Our target is a DUF1413 domain-containing protein from Coriobacteriia, or possibly one domain of it. The site is a helical stretch near the start of the chain, together with a nearby loop and the helical residues flanking it.

Here is the target: MNHAKWLEQARQYLDTNVKVGQTFECKSLFPEHKWNQLTRGERISFGQYFANEVKEGRIPGVIRIDRAKNNHSIYKKDN

And here is our starting binder, a nanobody of 123 residues: QLQLVESGGGLVQPGGSLRLSCEASGFTVEDYGMGWYRQAPGKQRELVAFITLFDPTKYADSVKGRFTISRDNAKNTVYLQMNSLRPEDTAIYYCAKKTLYDSINRDLSSAYWGKGTPVTVSS

This is the structural model for those sequences.
């Protein structure tokens, strides 16, 4: 799994298909069939990578608003 | 050396169709987001259509239902099928590689551009 490539898809989708005010989980940024091809370990690894990029401010306009019970973070596009 | 070569523009009557092509070299179109932009005289360059790395697309409202972006990875080429053309579609059309999240709608200068192909829709 190439984290940089997957992050770029996430950024492009956030810019083109997610509206300001909309909440989402990391998996929502990808076609379902692509996400379902990942192993559980890959999903966890990418989820942590994405969360760190949000924390470091490298995904503009995205904030983390909650942590789901199973470590699935909830995000919001706030601008 | 990166290169984007647009073709397929020309003069067409209203209601007509054109298919623009953007042949890429020096990189693989499958590995990047790709877009078509246009600029009419006296106006700012605007997004027409964008295809993300994993294929979800976005269209300007003014072209939805009339234009279709696609790519042929075997030919390393991105297309814009333009149907039901109108005089207001008259512009120079540019292919762009790797539109970054911050630059799709905010900083057009960060995209890698082709030279453009002119489209004139006139009766």

We number each chain sequentially, without an antibody scheme. Every structure, and every gain, loss or tie, is computed rather than measured.

At the start, the binder's CDR2 loop makes most of the contacts, around target Gln9 and Gln12. In CDR1, Asp31 forms a salt bridge with target Lys5, and in CDR3, Tyr101 rests against target Arg11 and Pro60. Each round modifies the best design so far, which we call the parent sequence.

## Round 1: G33N and I51Y

Following G33N and I51Y, the target is predicted to be bound worse than by the parent sequence. Binder Gly33 only grazes target Gln12, and binder Ile51 has no steady contact. Both substitutions add bulk, so crowding is possible, but the variant cannot be placed reliably enough to tell.

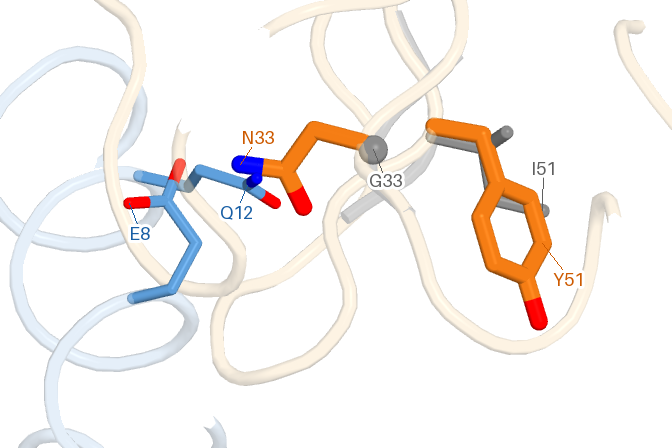
G33N and I51Y overlaid on the parent pose near target Glu8 and Gln12, with old side chains gray, new ones orange and target residues blue. Throughout, dashed lines are the polar contacts of just the one model drawn; the text counts only contacts that most of the models share.

## Round 2: L53R and Y101H

Think of L53R with Y101H as a predicted downgrade to binding. Binder Leu53 lies against target Lys5, Glu8, Gln9 and Gln12, while binder Tyr101 meets Arg11 and Pro60. A long, charged arginine may fit poorly beside Lys5, but the new pose is uncertain and we cannot separate the substitutions.

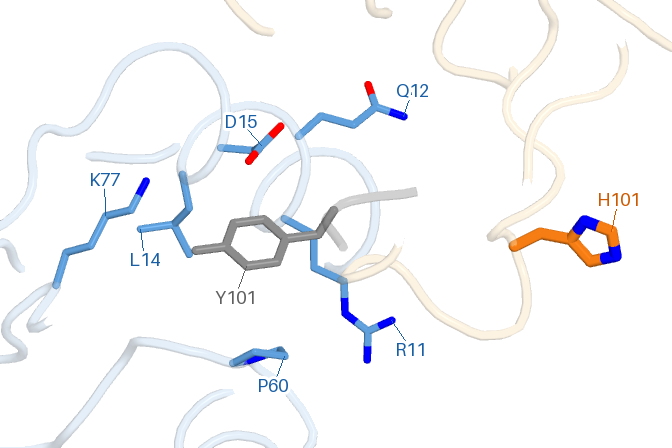
Y101H overlaid on the parent pose, with target Arg11, Asp15 and Pro60.

## Round 3: I104S

We modify the binder through I104S, and its predicted affinity falls. In CDR3, Ile104 only brushes target Gln12 and Asp15, and the smaller, polar serine yields no dependable pose. Such light contacts do not explain the loss.

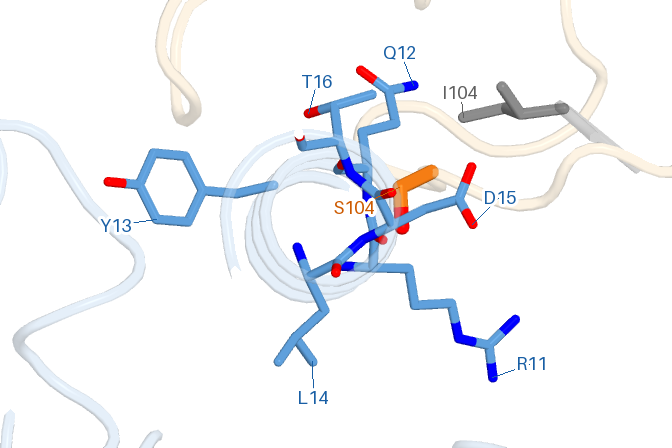
I104S overlaid on the parent pose, with target Gln12, Asp15 and Thr16.

## Round 4: Y101Q and I104S

For binding, Y101Q with I104S is predicted to be detrimental. The binder gives up the ring that meets target Arg11 and Pro60, along with the isoleucine near Asp15, and its placement becomes unclear. Since I104S already loses alone, we learn little about glutamine.

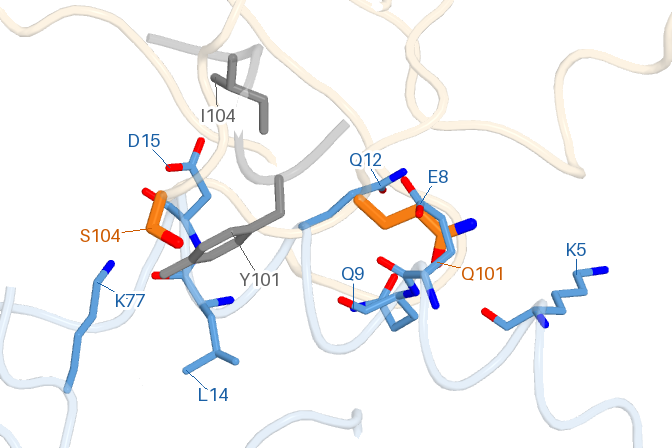
Y101Q and I104S overlaid on the parent pose, with target Glu8, Gln12 and Asp15.

## Round 5: F54W and N105S

Within the binder, F54W and N105S decrease the predicted affinity. Binder Phe54 nestles among target Trp6, Gln9, Phe30, Pro31 and Lys34, whereas binder Asn105 hardly reaches Asp15. Tryptophan may be too large for that partly aromatic patch, though with two changes and no trustworthy pose, this is a guess.

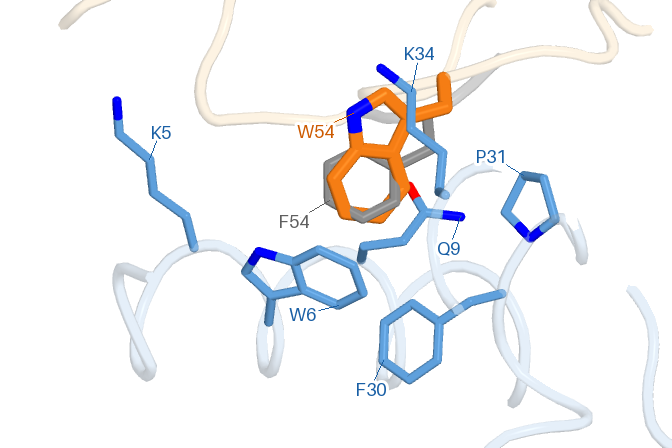
F54W with target Trp6, Gln9, Phe30, Pro31 and Lys34.

## Round 6: T52S and K58S

Following T52S and K58S, we expect weaker binding than with the parent sequence. Binder Thr52 hydrogen-bonds to target Gln9 and leans on Gln12, and binder Lys58 touches Thr16. Serine keeps a hydroxyl at 52, but both substitutions remove carbon, which may cost packing. The new contacts are unresolved, and the starting design remains our parent sequence.

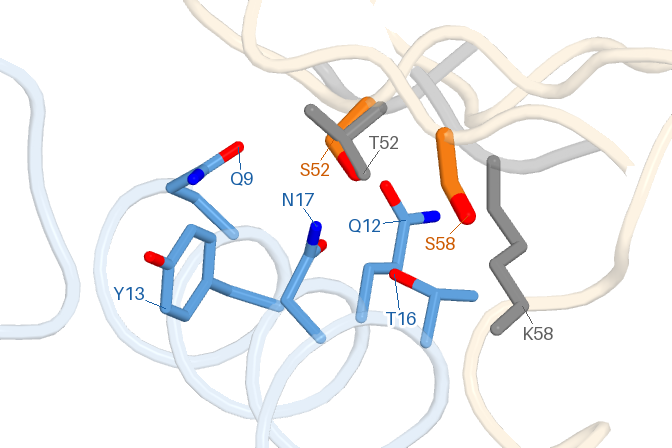
T52S and K58S with target Gln9, Gln12 and Thr16.

## Round 7: P56N

Think of P56N as an upgrade to predicted binding. In CDR2, Pro56 sits against target Tyr13 and Pro31. Asparagine keeps both contacts and adds a hydrogen bond to target Gln9, which proline's side chain cannot make. Binder Tyr101 also gains a backbone hydrogen bond to target Glu8. Adding polar partners while preserving the packing probably explains the gain, and we carry P56N forward.

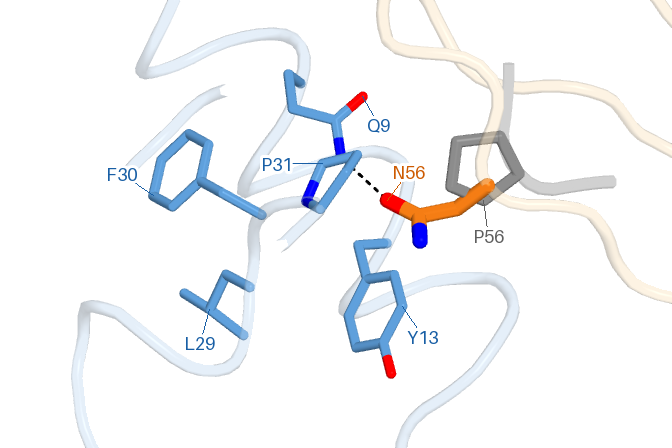
P56N with target Gln9, Tyr13 and Pro31.

## Round 8: Y101S

We modify the binder through Y101S, and its computed affinity rises. Binder Tyr101 has that backbone bond to target Glu8 and rests on Arg11, while serine makes no steady contact at all. So the contacts do not explain this result, and a large side chain touching the target is not necessarily helping. Ser101 joins the parent sequence.

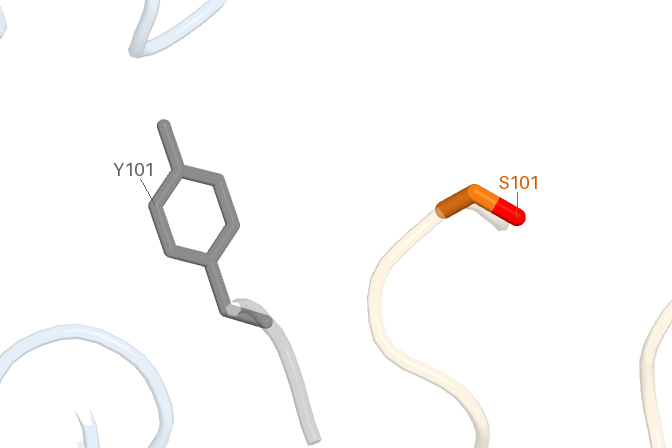
Y101S with the old binder overlaid on the new pose and no target residue close enough to draw.

## Round 9: I104S and N105V

For binding, I104S with N105V is predicted to be beneficial. In the current parent sequence, Ile104 lies against target Asp15 and Thr16, and Asn105 only skims Asp15. Afterward, binder Ser104 hydrogen-bonds to Asp15, while Val105 makes a backbone hydrogen bond to it and presses against Asp15 and Thr16. Binder Leu53 loses its packing against target Gln9.

Remember that I104S loses on its own in round 3. A hydroxyl suits a carboxylate, but here it may need the neighboring valine or the earlier substitutions, or valine may supply the gain itself. We keep both.

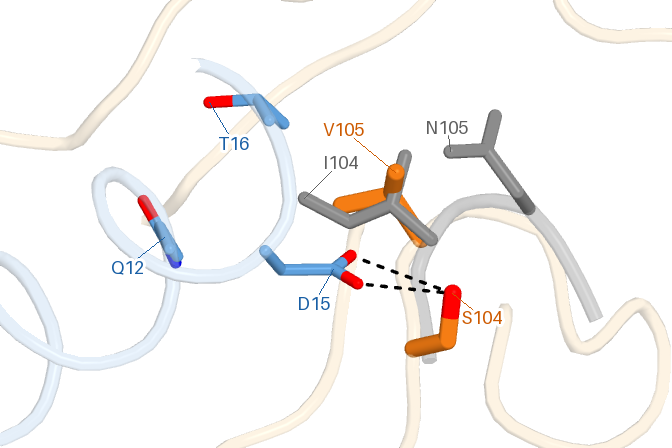
I104S and N105V with target Gln12, Asp15 and Thr16.

## Round 10: F50Y and T52R

Within the binder, F50Y and T52R sharply decrease the predicted affinity. Binder Phe50 covers target Gln12 and Thr16, and binder Thr52 bonds to Gln9. No convincing pose emerges. Arginine may be too long for threonine's place against the helix, although this pair alone cannot assign blame.

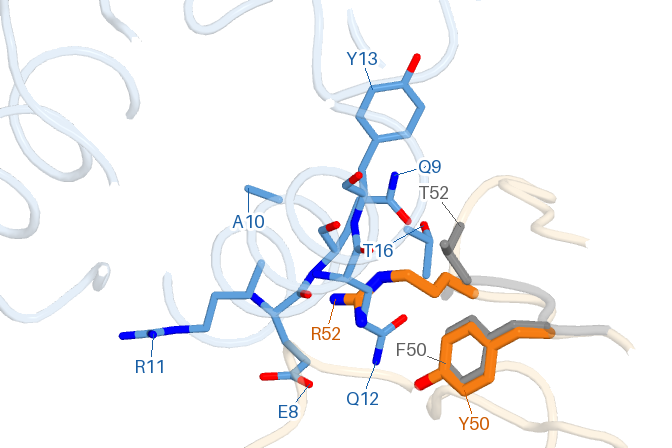
F50Y and T52R overlaid on the parent pose, with target Gln9, Gln12 and Thr16.

## Round 11: F54L and S104K

Following F54L and S104K, the target is predicted to be bound less well. Binder Leu54 keeps most of phenylalanine's contacts but loses target Lys5, while binder Leu53 regains its packing against Gln9. Binder Lys104 touches target Asp15 without serine's hydrogen bond, and despite the opposite charges, no salt bridge appears. Either substitution could account for the decline.

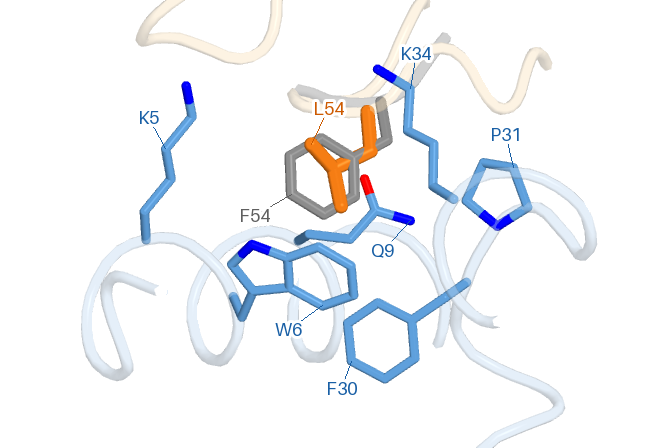
F54L with target Lys5, Trp6, Phe30 and Pro31.

## Round 12: F54D and S101N

Think of F54D with S101N as a large downgrade to predicted binding. Binder Ser101 now just grazes target Glu8 and Arg11, whereas binder Phe54 is well surrounded. We have no reliable new pose, but putting a short, charged aspartate beside target Trp6, Phe30 and Pro31 seems the likelier cause.

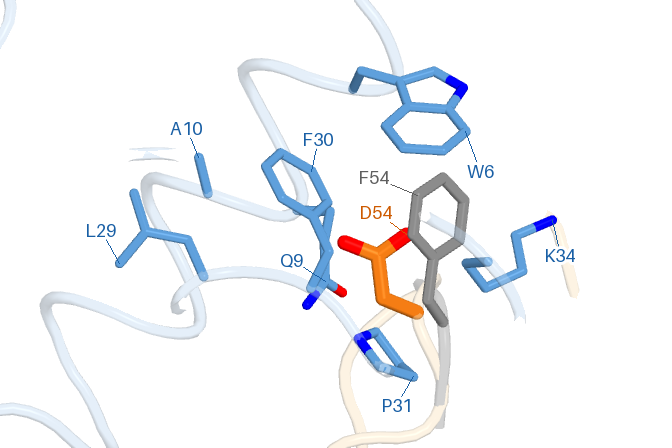
F54D overlaid on the parent pose, with target Trp6, Phe30, Pro31 and Lys34.

## Round 13: T52L and L53N

We modify the binder through T52L and L53N, and its predicted affinity falls steeply. Leucine at 52 lacks the hydroxyl that bonds to target Gln9, and asparagine at 53 offers less nonpolar surface to target Lys5 and Glu8. Both could matter, but the variant's placement is too uncertain to say.

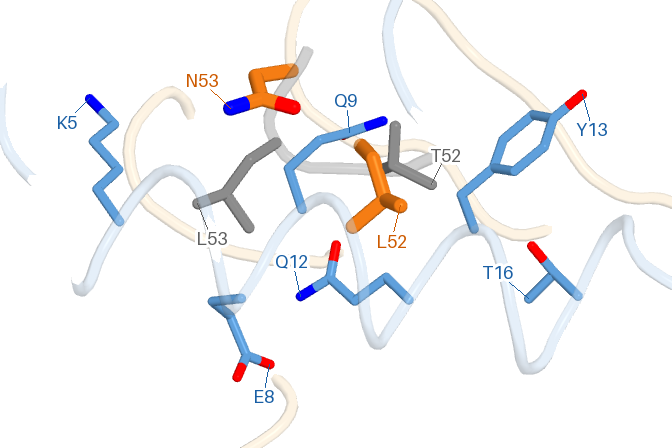
T52L and L53N overlaid on the parent pose, with target Lys5, Glu8, Gln9 and Gln12.

## Round 14: L53F

For binding, L53F is predicted to be strongly detrimental. Binder Leu53 fits against target Lys5 and Glu8 and makes a backbone hydrogen bond to Gln12. Phenylalanine is also hydrophobic, yet gives no credible pose. This single substitution suggests that shape matters here, and that a rigid ring fits poorly.

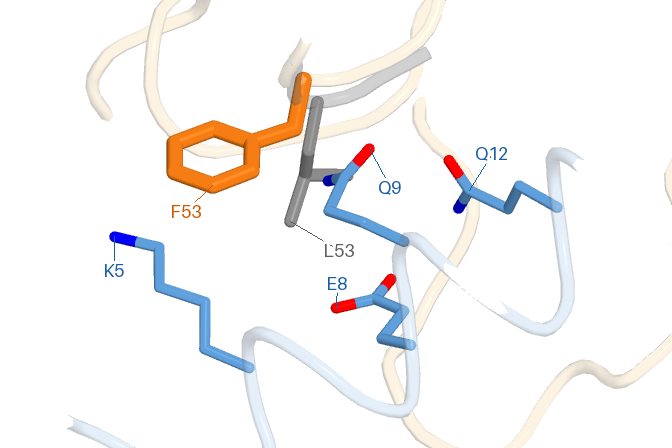
L53F with target Lys5, Glu8, Gln9 and Gln12.

## Round 15: D102G and A111F

Within the binder, D102G and A111F increase the predicted affinity. Neither CDR3 position does much directly: Asp102 brushes target Arg11, Gly102 brushes Glu8 and Arg11, and position 111 has no steady contact before or after. Elsewhere, binder Ser101 gains a hydrogen bond to target Glu8, and binder Val105 loses its packing against Asp15. Perhaps the loop settles differently, though we cannot credit either substitution alone. Both go forward.

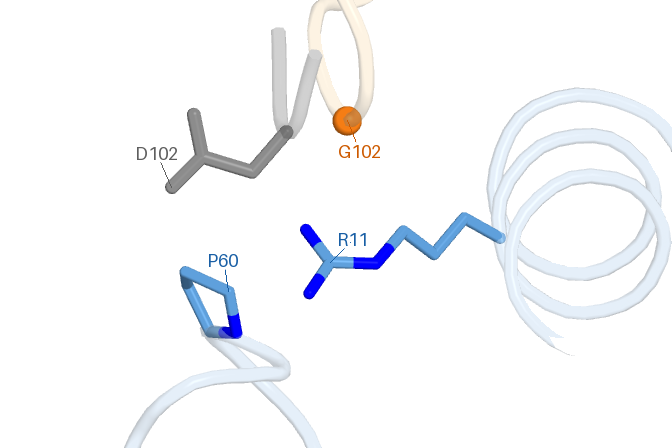
D102G with target Arg11 and Pro60.

## Round 16: T52G

Following T52G, we expect far weaker binding than with the parent sequence. Glycine loses threonine's hydrogen bond to target Gln9 and scarcely reaches Gln12. Its binder neighbors suffer too: Phe50 leaves target Thr16, Leu53 loses its backbone bond to Gln12, and Asn56 leaves Pro31. A new hydrogen bond from binder Lys58 to the backbone of target Thr16 does not compensate. Thr52 appears to hold much of CDR2 in position.

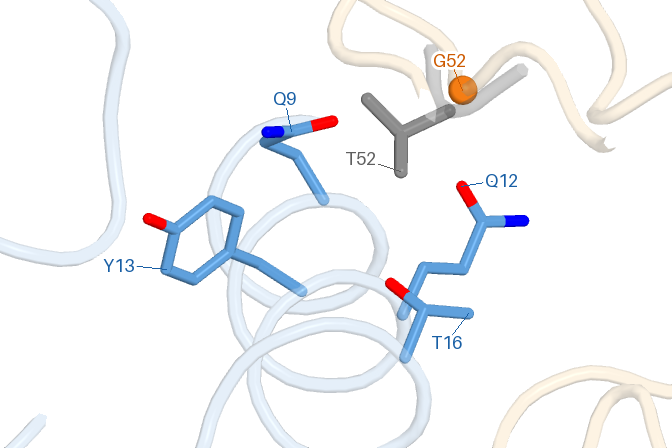
T52G with target Gln9, Gln12, Tyr13 and Thr16.

## Round 17: F50Y and I51L

Think of F50Y with I51L as neutral for predicted binding. Binder Tyr50 keeps the ring's contacts with target Gln12 and Thr16 and adds a hydrogen bond to Gln12, which binder position 51 only grazes either way. The extra bond may merely replace one to water. This tolerance points to T52R as the likelier problem in round 10. We keep the parent sequence.

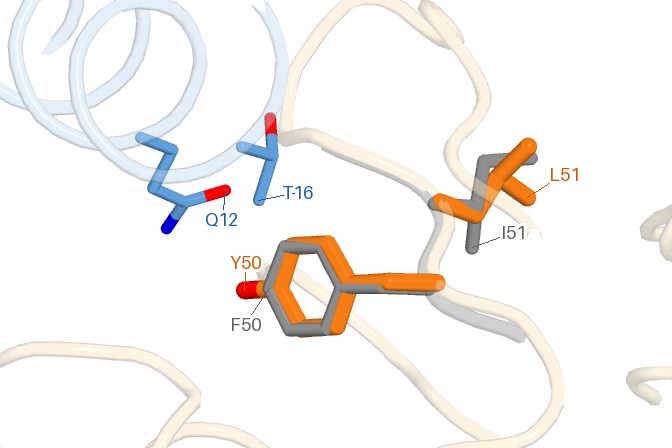
F50Y and I51L with target Gln12 and Thr16.

## What this target wants

Our best design comes from round 15 and carries P56N, Y101S, D102G, I104S, N105V and A111F. It is predicted to bind far better than the start, and its interface is modelled with confidence.

Here is its sequence: QLQLVESGGGLVQPGGSLRLSCEASGFTVEDYGMGWYRQAPGKQRELVAFITLFDNTKYADSVKGRFTISRDNAKNTVYLQMNSLRPEDTAIYYCAKKTLSGSSVRDLSSFYWGKGTPVTVSS

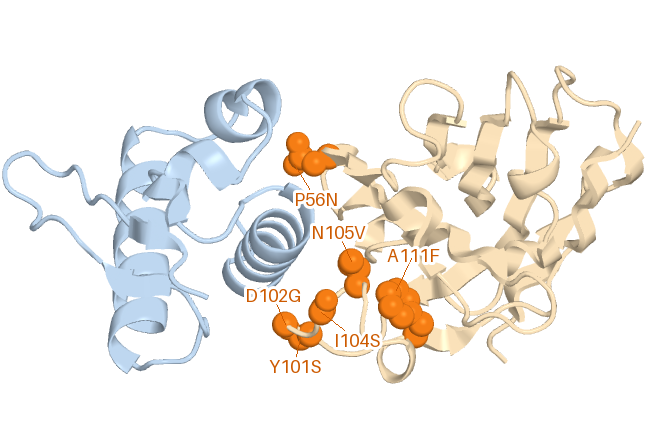
The final complex, with the target pale blue, the binder pale orange and side chains that differ from the start as orange spheres.

The predictions favor an interface carried by CDR2. That means a small, hydrogen-bonding threonine at 52 and an asparagine at 56, both facing target Gln9. It means leucine at 53 against target Lys5 and Glu8, and phenylalanine at 54 among target Trp6, Phe30 and Pro31. At 50, either phenylalanine or tyrosine appears to suit target Gln12 and Thr16. Around this core, binder Asp31 pairs with target Lys5, binder Thr57 makes a backbone bond to Asn17, and binder Lys58 meets Thr16, though none is tested alone.

In CDR3, the predictions favor serines at 101 and 104, bonding to target Glu8 and Asp15, in the company of binder Gly102, Val105 and Phe111. Treat these as a set, since serine at 104 loses when added alone to the start.

Finally, the predictions argue against removing the side chain at 52 or putting phenylalanine at 53. On the weaker evidence of paired substitutions, they also disfavor bulk at 52, polar or charged residues at 53, and tryptophan, leucine or aspartate at 54.